# Reading a nanobody's interface with oligoribonuclease

The surface in question lies on an oligoribonuclease from Saccharomycetales, an enzyme that degrades very short RNAs. It takes in acidic side chains on a strand, a loop bearing a leucine, a helix carrying a tryptophan and histidines, and a lysine-bearing helix to one side. A 126-residue nanobody covers it, mainly with its third binding loop, CDR3.

Target sequence: MEPPLVWIDCEMTGLDQKNDVIIEICCLITNGSLKVLDKTGYESVVHCSKSKLDAMSPWCVKHHGASGLTKRCLESPKTMKQVETELLEYLKRHVRPKKGIVAGNCIHQDKIFLAKDMPRVHAYLHFRIIDVSSIKEVMKRHNPKMVKRMPYKQNKHTARSDIEESIGELKWYYKNYLRR

Starting nanobody: QVQLVESGGGLVQAGGSLRLSCAASGRTVRDYSIGWFRQAQGKEREFVATIVSGGGDTYYTNSVKGRFTISRDDATNTVYLQMNSLKPEDTAIYYCAAVDKVKPSWLEYPFVYEYWGQGTQVTVSS

Structure prediction before any mutation:
């Protein structure tokens, strides 16, 4: 049996690897046929100080404020270490050490932040990734007519919905582009 | 894929207005998030404004908020940047750019965008 896929989506204070941090994380786990193995998954918001949230770019301040994430970060009782521990325990219940393949869209960005902010989670996962956006880039070059057939994605503004859309996108590739 | 062509640049006096156009072809502009970026001589390309795919939420950098308006016309497959109360500091080459749906929090970063126009010069004289 192929190892399970560990779908991760993170929100950050920004994309500066050195100075920005994870503030929201969601995880769902599927088998190789993309069946969600536990519909609850794991999701949490990491406490972030008002001073750090106010220091985000004006764009991030506006966006995370409007989505309600800023308020949830201020109110969260959980440190980065506590969220890392909870996610690690979730992973241990569902995947063997070093066997879960990290999956998502542009997942290399999320993995950079996992390595910095949640190193025990990063170390628990397999070093390979499945980046759904890479398949799209291949399809754009190999079968550009197929791109026009892709379904429209909903814009629900949550980490969980982004993961569900990424899983749905890979299912679409299985059926339409990578078939048989 | 999508091709983007900017137009509407030119020379204008401080306090004046210009409307930039970003005409898209190949794909429906609504399927993309469209951003305007600008690059002054000797500086890095900086974010100006974006309109998000589908629902069309709009976001602006602080220095242009209240003066610039981004809009999308699906009938003509064109995105506009209405620039009012122009200042000499707004002088730059203005680029439109497009990306498939990504997280809106990423749309301020030029490296996220896949397709770029050739740019149109805006010069604001004092």
């Amino acid at each position: 049996m192929e190892p399970p896929l560990v779908w991760i989506d993170c929100e950050m204070t920004g994309l500066d690897q050195k100075n920005d941090v994870i503030i929201e994380i969601c995880c769902l786990i599927t088998n190789g046929s993309l069946k969600v193995l536990d519909k609850t998954g794991y999701e949490s918001v990491v406490h972030c100080s008002k001073s750090k949230l106010d220091a985000m770019s004006p764009w991030c301040v506006k966006h995370h404020g409007a989505s309600g994430l800023t308020k949830r970060c201020l109110e969260s009782p959980k440190t980065m270490k506590q969220v890392e521990t909870e996610l690690l325990e979730y992973l241990k219940r569902h995947v063997r050490p070093k066997k879960g393949i990290v999956a998502g869209n542009c997942i290399h960005q999320d993995k950079i932040f996992l390595a910095k902010d949640m190193p025990r989670v990063h170390a628990y996962l397999h070093f390979r990734i499945i980046d759904v956006s890479s398949i799209k880039e291949v399809m754009k070059r190999h079968n550009p007519k197929m791109v026009k057939r892709m379904p429209y994605k909903q814009n629900k503004h949550t980490a969980r919905s982004d993961i569900e859309e990424s899983i749905g996108e890979l299912k679409w590739y299985y059926k339409n582009y990578l078939r048989r | 894929q999508v091709q983007l062509v900017e137009s509407g640049g030119g020379l204008v006096q401080a306090g004046g207005s210009l409307r930039l156009s970003c005409a898209a072809s190949g794909r429906t502009v609504r399927d993309y998030s469209i951003g305007w970026f600008r690059q002054a001589q000797g500086k890095e390309r900086e974010f100006v404004a974006t309109i998000v795919s589908g629902g069309g939420d709009t976001y602006y950098t602080n220095s242009v908020k209240g003066r610039f308006t981004i809009s999308r016309d699906d009938a003509t497959n064109t995105v506009y940047l209405q620039m009012n109360s122009l200042k000499p500091e707004d002088t730059a080459i203005y680029y439109c750019a497009a990306v498939d749906k990504v997280k809106p929090s990423w749309l301020e970063y030029p490296f996220v965008y896949e397709y770029w126009g050739q740019g149109t010069q805006v010069t604001v004289s004092s």

Every structure and binding outcome here is computed, and none is measured. Numbering runs sequentially along each chain rather than following an antibody scheme. Target residues are labelled as such, and all others belong to the binder. Each step makes several swaps in the current lead, the best design so far, so a single swap's role can only be inferred.

## CDR2 and the tip of CDR3

Does the binder bind better with leucine in place of Arg27, tryptophan in place of Ser53 and phenylalanine in place of Tyr59?

Prediction: yes, better, and this becomes the current lead. Ser53 hardly reaches the target, whereas the broad Trp53 ring rests against target Lys153 and Asn155, a plausible source of the gain. Phe59 still lies against target Trp59, and Leu27 makes no lasting contact.

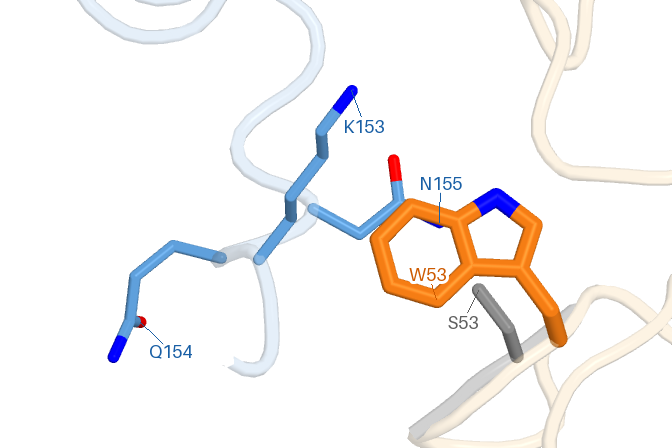
Tryptophan in place of Ser53 near target Lys153, Gln154 and Asn155, with the old side chain gray, the new one orange and target residues blue. Here and below, any dashes link polar atoms that lie close in one sampled model; the discussion ignores those that don't recur across predictions.

So if we introduce leucine in place of Asp57, isoleucine in place of Trp106 and isoleucine in place of Tyr109, does binding go down?

Prediction: yes, it drops sharply, and no reliable pose emerges. In the lead, Trp106 covers target Leu15, Cys106 and Gln109, while Tyr109 hydrogen-bonds to the backbone of target Leu15. Isoleucine offers neither a flat ring nor a hydroxyl, which may explain the loss.

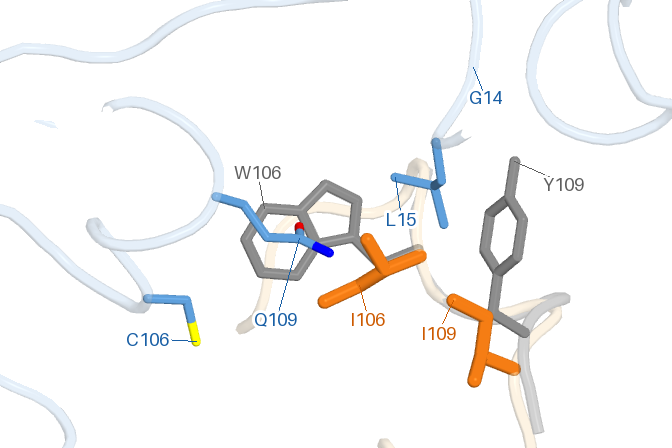
Isoleucines in place of Trp106 and Tyr109, near target Leu15, Cys106 and Gln109.

Would threonine in place of Pro104, phenylalanine in place of Ser105 and isoleucine in place of Phe111 make a stronger or a weaker candidate?

Prediction: much weaker, it seems. Phe105 reaches target Glu11, Met12 and His64, but Ile111 loses hold of target Leu15, and Lys103 loses its salt bridge to target Glu11. Removing the rigid proline may also loosen the loop.

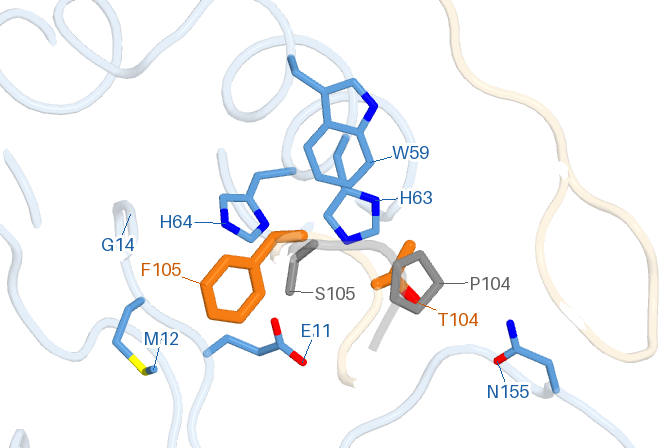
Phenylalanine in place of Ser105 and threonine in place of Pro104, near target Glu11, Trp59 and His64.

How would you characterise the impact on the bound state of glutamate in place of Gly55, glutamate in place of Asp100 and tyrosine in place of Ser105?

Prediction: it is stabilised, and all three swaps carry forward. Where serine only leans on target Trp59, Tyr105 sets its ring against target Cys60, His63 and His64 and hydrogen-bonds to target Glu11 and the backbone of target Met12. That pairing of ring and hydroxyl is the likeliest contributor. Glu100 keeps the salt bridges to target Lys136 and Lys140, and Glu55 finds no steady partner.

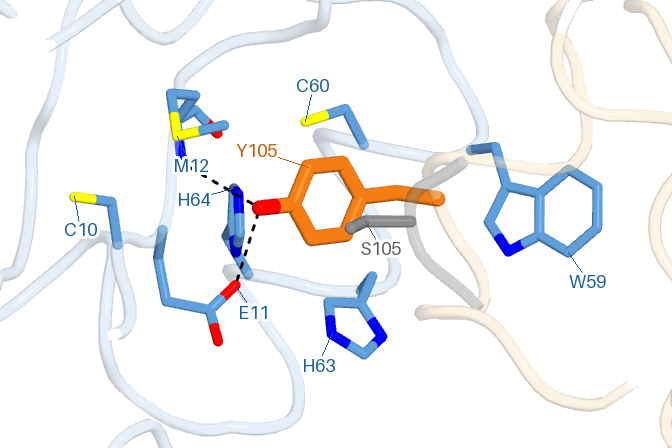
Tyrosine in place of Ser105, among target Glu11, Met12, Cys60, His63 and His64.

## Around target Trp59 and Leu15

May I ask whether lysine in place of Phe59, arginine in place of Tyr109 and proline in place of Phe111 are bad news for binding?

Prediction: yes, very bad news, with no dependable pose. Three rings disappear, one from target Trp59 and Lys62 and two from target Leu15. Lys59 might also be repelled by target Lys62.

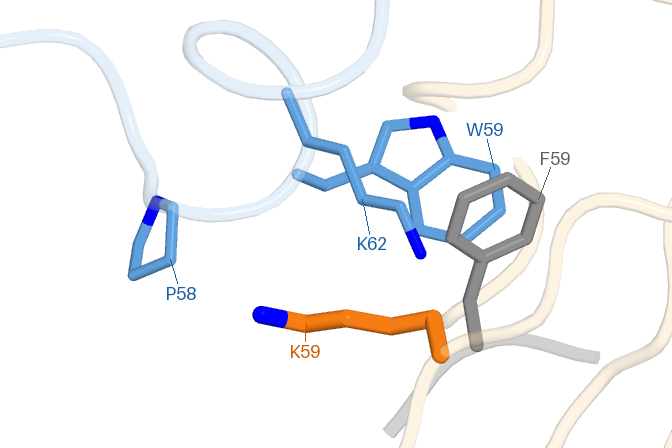
Lysine in place of Phe59, near target Pro58, Trp59 and Lys62.

Does the binder do better with tyrosine in place of Phe59, arginine in place of Pro104 and tyrosine in place of Glu108?

Prediction: no, worse. Tyr59 keeps the same partners. Arg104 gains a hydrogen bond to target His157 but leaves target Trp59, and Tyr108 touches target Ser57 without glutamate's hydrogen bond. The losses apparently outweigh the gain.

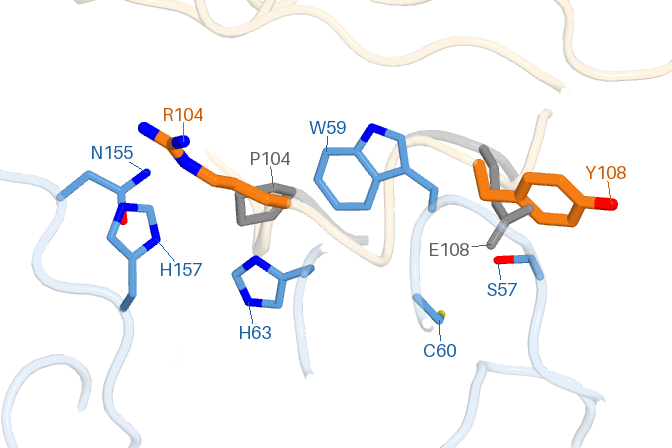
Arginine in place of Pro104 and tyrosine in place of Glu108, near target Ser57, Trp59 and His157.

If we put serine in place of Trp53, tyrosine in place of Phe59 and serine in place of Tyr105, does binding go down?

Prediction: yes, it drops steeply. Ser53 only grazes target Asn155, and Ser105 gives up tyrosine's hydrogen bonds and close fit. Since position 59 keeps its contacts, the two shrunken side chains are the likely cause.

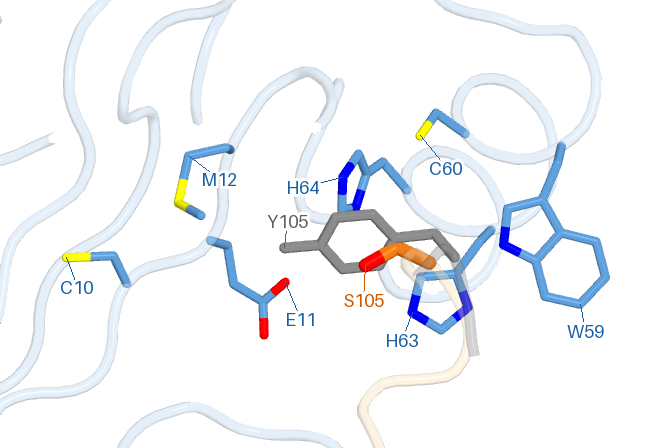
Serine in place of Tyr105, near target Glu11, Met12, His63 and His64.

Is a variant with tyrosine in place of Phe59, alanine in place of Val99 and arginine in place of Phe111 a stronger or a weaker candidate?

Prediction: stronger, it seems, and it becomes the current lead. Arg111 still lies along target Leu15 and adds hydrogen bonds, impossible for a phenyl ring, to that residue's backbone and to target Gln109. Tyr59 now bonds to the backbone of target Trp59, and Tyr115 to target Lys140. Ala99, like valine, makes no steady contact.

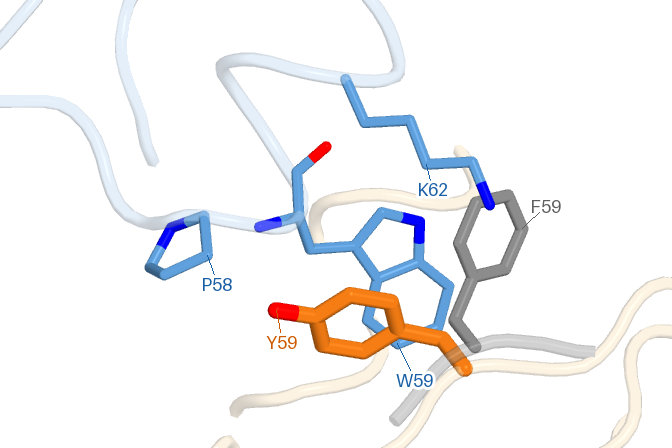
Tyrosine in place of Phe59, beside target Pro58, Trp59 and Lys62.

## The acidic strand and the histidine-bearing helix

What happens to the bound state with valine in place of Tyr59, glutamate in place of Lys103 and tyrosine in place of Trp106?

Prediction: it is severely destabilised, and no trustworthy pose is found. Lys103 forms salt bridges with target Asp9 and Glu11, so glutamate would probably turn attraction into repulsion. The other swaps shrink side chains that cover target Trp59 and Leu15.

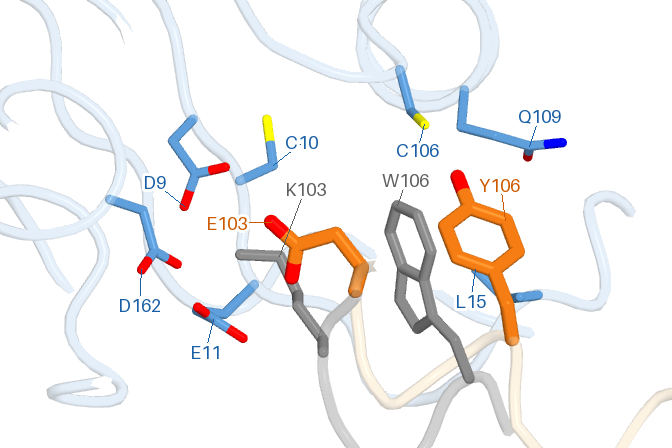
Glutamate in place of Lys103 and tyrosine in place of Trp106, near target Asp9, Glu11 and Leu15.

Is it bad news to have leucine in place of Tyr59, tryptophan in place of Tyr105 and glutamine in place of Glu108?

Prediction: yes, it's bad news. Trp105 touches more of the target and still bonds to target Glu11, but loses the backbone bond to target Met12. Leu59 likewise loses its bond to target Trp59, while Gln108 keeps glutamate's contacts. Extra bulk seems a poor trade for well-placed hydroxyls.

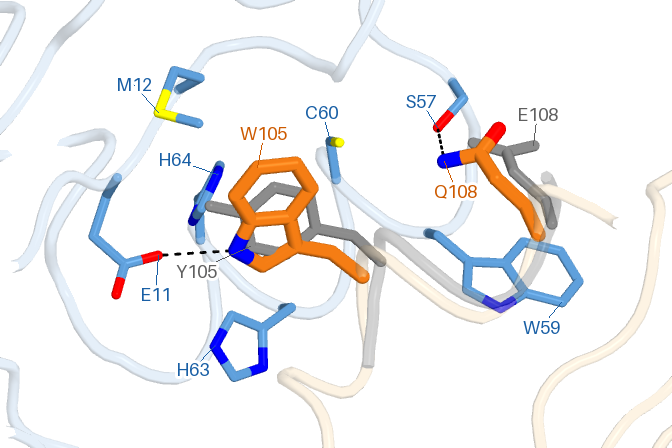
Tryptophan in place of Tyr105 and glutamine in place of Glu108, near target Glu11, Met12 and Ser57.

Does binding improve with asparagine in place of Glu55, isoleucine in place of Pro104 and tyrosine in place of Val112?

Prediction: no, it is far worse. Ile104 keeps proline's partners, Tyr112 gains contact with target Leu15 and Gln109, and Asn55 brushes target His157. Tyr105 and Trp106 each lose a contact, but the contacts hardly explain so large a fall. Proline's hold on the loop's shape may matter.

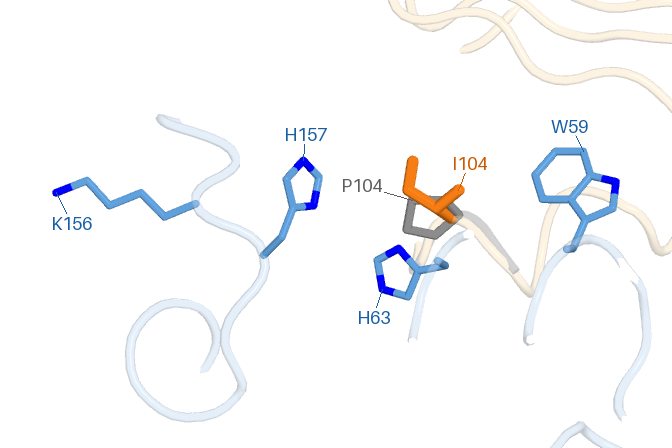
Isoleucine in place of Pro104, near target Trp59, His63 and His157.

So with aspartate in place of Tyr59, glycine in place of Tyr105 and isoleucine in place of Tyr109, does binding go down?

Prediction: yes, it drops heavily. Gly105 leaves the tyrosine's space largely empty. Asp59 and Ile109 still touch target Trp59 and Leu15, respectively, but lose their backbone hydrogen bonds. Lys103 also loses its salt bridge to target Glu11, suggesting that the damage spreads.

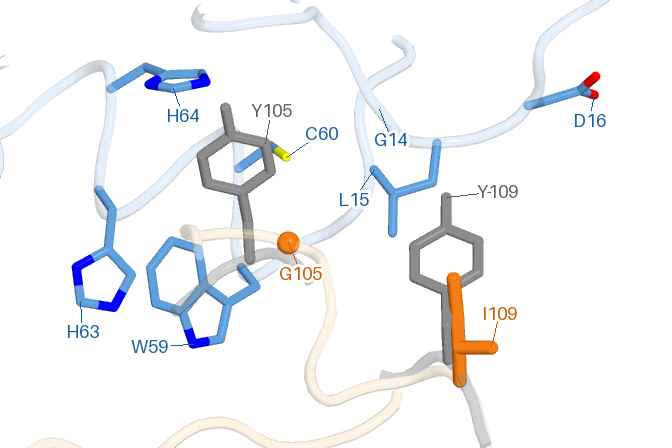
Glycine in place of Tyr105 and isoleucine in place of Tyr109, near target Leu15, Cys60 and His63.

Would serine in place of Tyr59, methionine in place of Tyr105 and glutamate in place of Arg111 give a stronger or a weaker candidate?

Prediction: far weaker, it seems. Met105 reaches target Met12, Gly14 and Cys60 but loses the histidines and the hydrogen bonds. Ser59 drops its backbone bond, and Glu111, shorter than arginine and unable to donate such bonds, makes no steady contact.

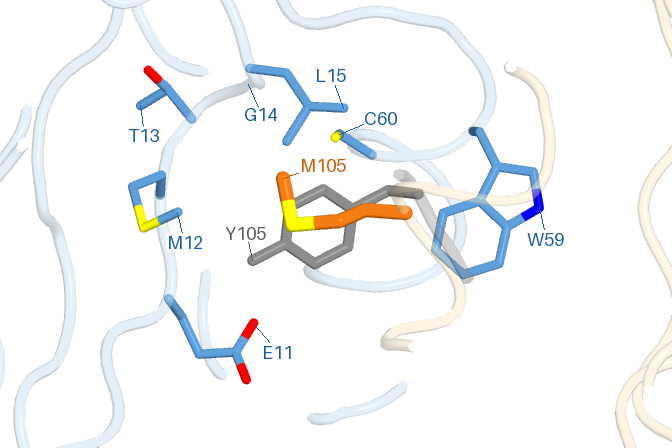
Methionine in place of Tyr105, near target Met12, Gly14 and Cys60.

## The Leu15 loop and the surrounding surface

How does the bound state respond to histidine in place of Trp53, glutamate in place of Tyr59 and threonine in place of Trp106?

Prediction: it is greatly destabilised. His53 gains a hydrogen bond to target Asn155, which Trp53 only skims in this lead, and Glu59 pairs with target Lys62. But Thr106 keeps only target Leu15, losing target Met12, Cys106 and Gln109. The new polar contacts apparently cannot repay the missing rings.

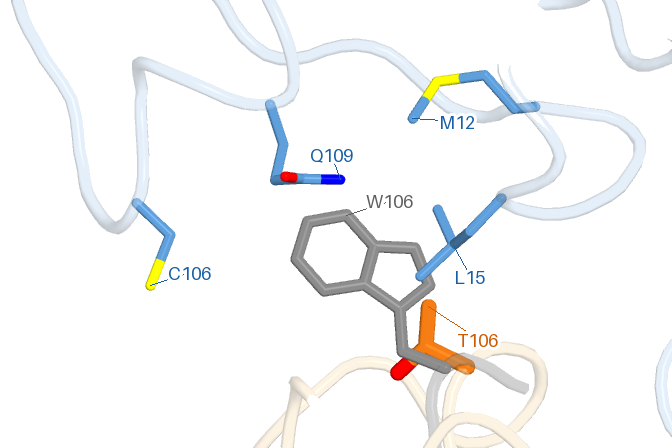
Threonine in place of Trp106, near target Met12, Leu15, Cys106 and Gln109.

May I ask whether leucine in place of Asp31, isoleucine in place of Tyr109 and tryptophan in place of Val112 spell bad news?

Prediction: yes, very bad news. The binder shifts, and Leu31 meets target Val147 and Met150. Ile109 loses tyrosine's hydrogen bond and, like Trp112, scarcely reaches target Leu15. New contacts at the edge seem not to compensate for a looser centre.

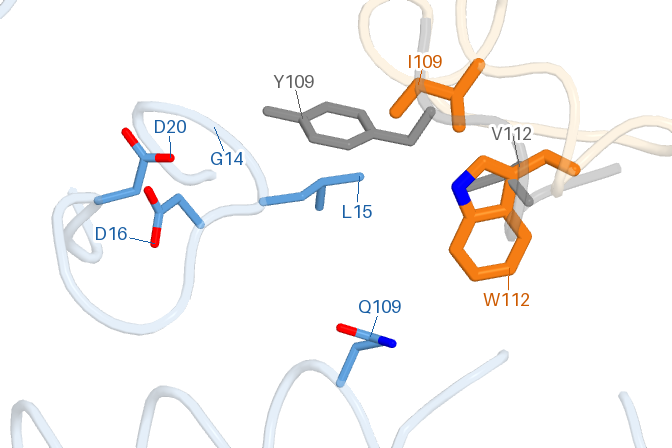
Isoleucine in place of Tyr109 and tryptophan in place of Val112, near target Leu15 and Gln109.

Does the binder bind better with tryptophan in place of Arg30, glutamate in place of Tyr109 and lysine in place of Tyr115?

Prediction: no, far worse, and no credible pose forms. Arg30 has no steady contact to lose, but the tyrosines bond to target Leu15 and Lys140. Their replacements could bring like charges together, Glu109 near target Asp16 and Asp20, and Lys115 near target Lys140.

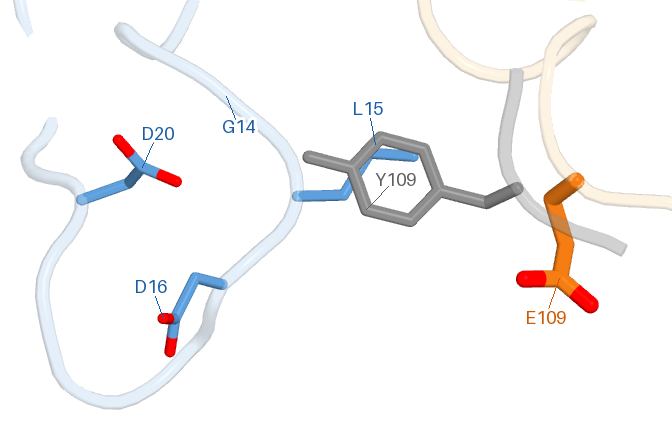
Glutamate in place of Tyr109, near target Leu15, Asp16 and Asp20.

If we introduce serine in place of Thr50, arginine in place of Glu108 and leucine in place of Tyr109, does binding go down?

Prediction: yes, it drops a long way. Ser50 nearly loses touch with target Trp59. Arg108 and Leu109 stay against the target but lose their hydrogen bonds to target Ser57 and Leu15, respectively, so packing alone looks insufficient here.

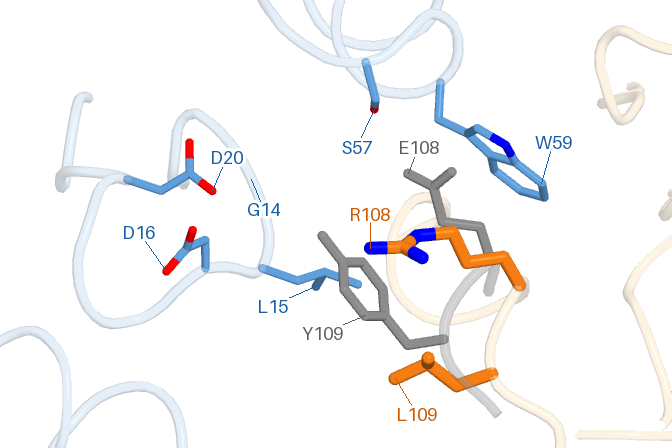
Leucine in place of Tyr109 and arginine in place of Glu108, near target Leu15, Ser57 and Trp59.

Would glycine in place of Glu55, arginine in place of Pro104 and serine in place of Tyr105 yield a stronger or a weaker candidate?

Prediction: much weaker, it seems. Arg104 adds hydrogen bonds to target Asn155 and His157, and Gly55 makes only slight contact. Ser105, however, loses tyrosine's bonds and packing, and Lys103 parts from target Glu11, which probably costs more.

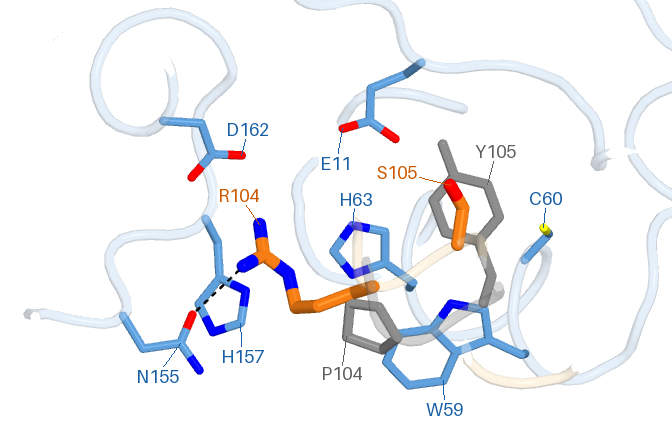
Serine in place of Tyr105 and arginine in place of Pro104, near target Glu11, His63, Asn155 and His157.

## What this target wants

The best design comes from the eighth step and carries Leu27, Trp53, Glu55, Ala99, Glu100, Tyr105 and Arg111, with Tyr59 restored. It is predicted to bind far better than the starting nanobody, with moderate confidence in the modelled interface.

Final nanobody: QVQLVESGGGLVQAGGSLRLSCAASGLTVRDYSIGWFRQAQGKEREFVATIVWGEGDTYYTNSVKGRFTISRDDATNTVYLQMNSLKPEDTAIYYCAAAEKVKPYWLEYPRVYEYWGQGTQVTVSS

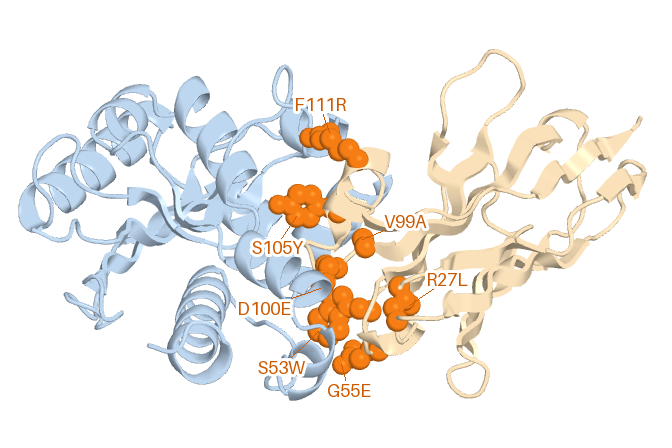
The final complex, with the target pale blue, the binder pale orange and the side chains that differ from the start as orange spheres.

The predictions favor an interface carried by CDR3. Lys103 supplies a positive charge for target Asp9 and Glu11, Pro104 a rigid neighbour, and Tyr105 both a ring for the target's histidines and a hydroxyl for its strand. Around target Leu15, they favor the broad ring of Trp106 and side chains that both pack and donate hydrogen bonds, Tyr109 and Arg111.

Target Trp59 is best served by an aromatic ring at binder position 59, supported by Phe47, Thr50 and Leu107, with Glu108 bonding to target Ser57. Acidic side chains at 100 and 114 suit the target's lysine-bearing helix.

The predictions argue against reversing the charge at 103, shrinking the rings at 105 and 106, or replacing Pro104 or Tyr109. Because swaps always come in groups, these remain inferences, but extra contacts at the edge repeatedly fail to make up for lost packing and hydrogen bonds at the centre.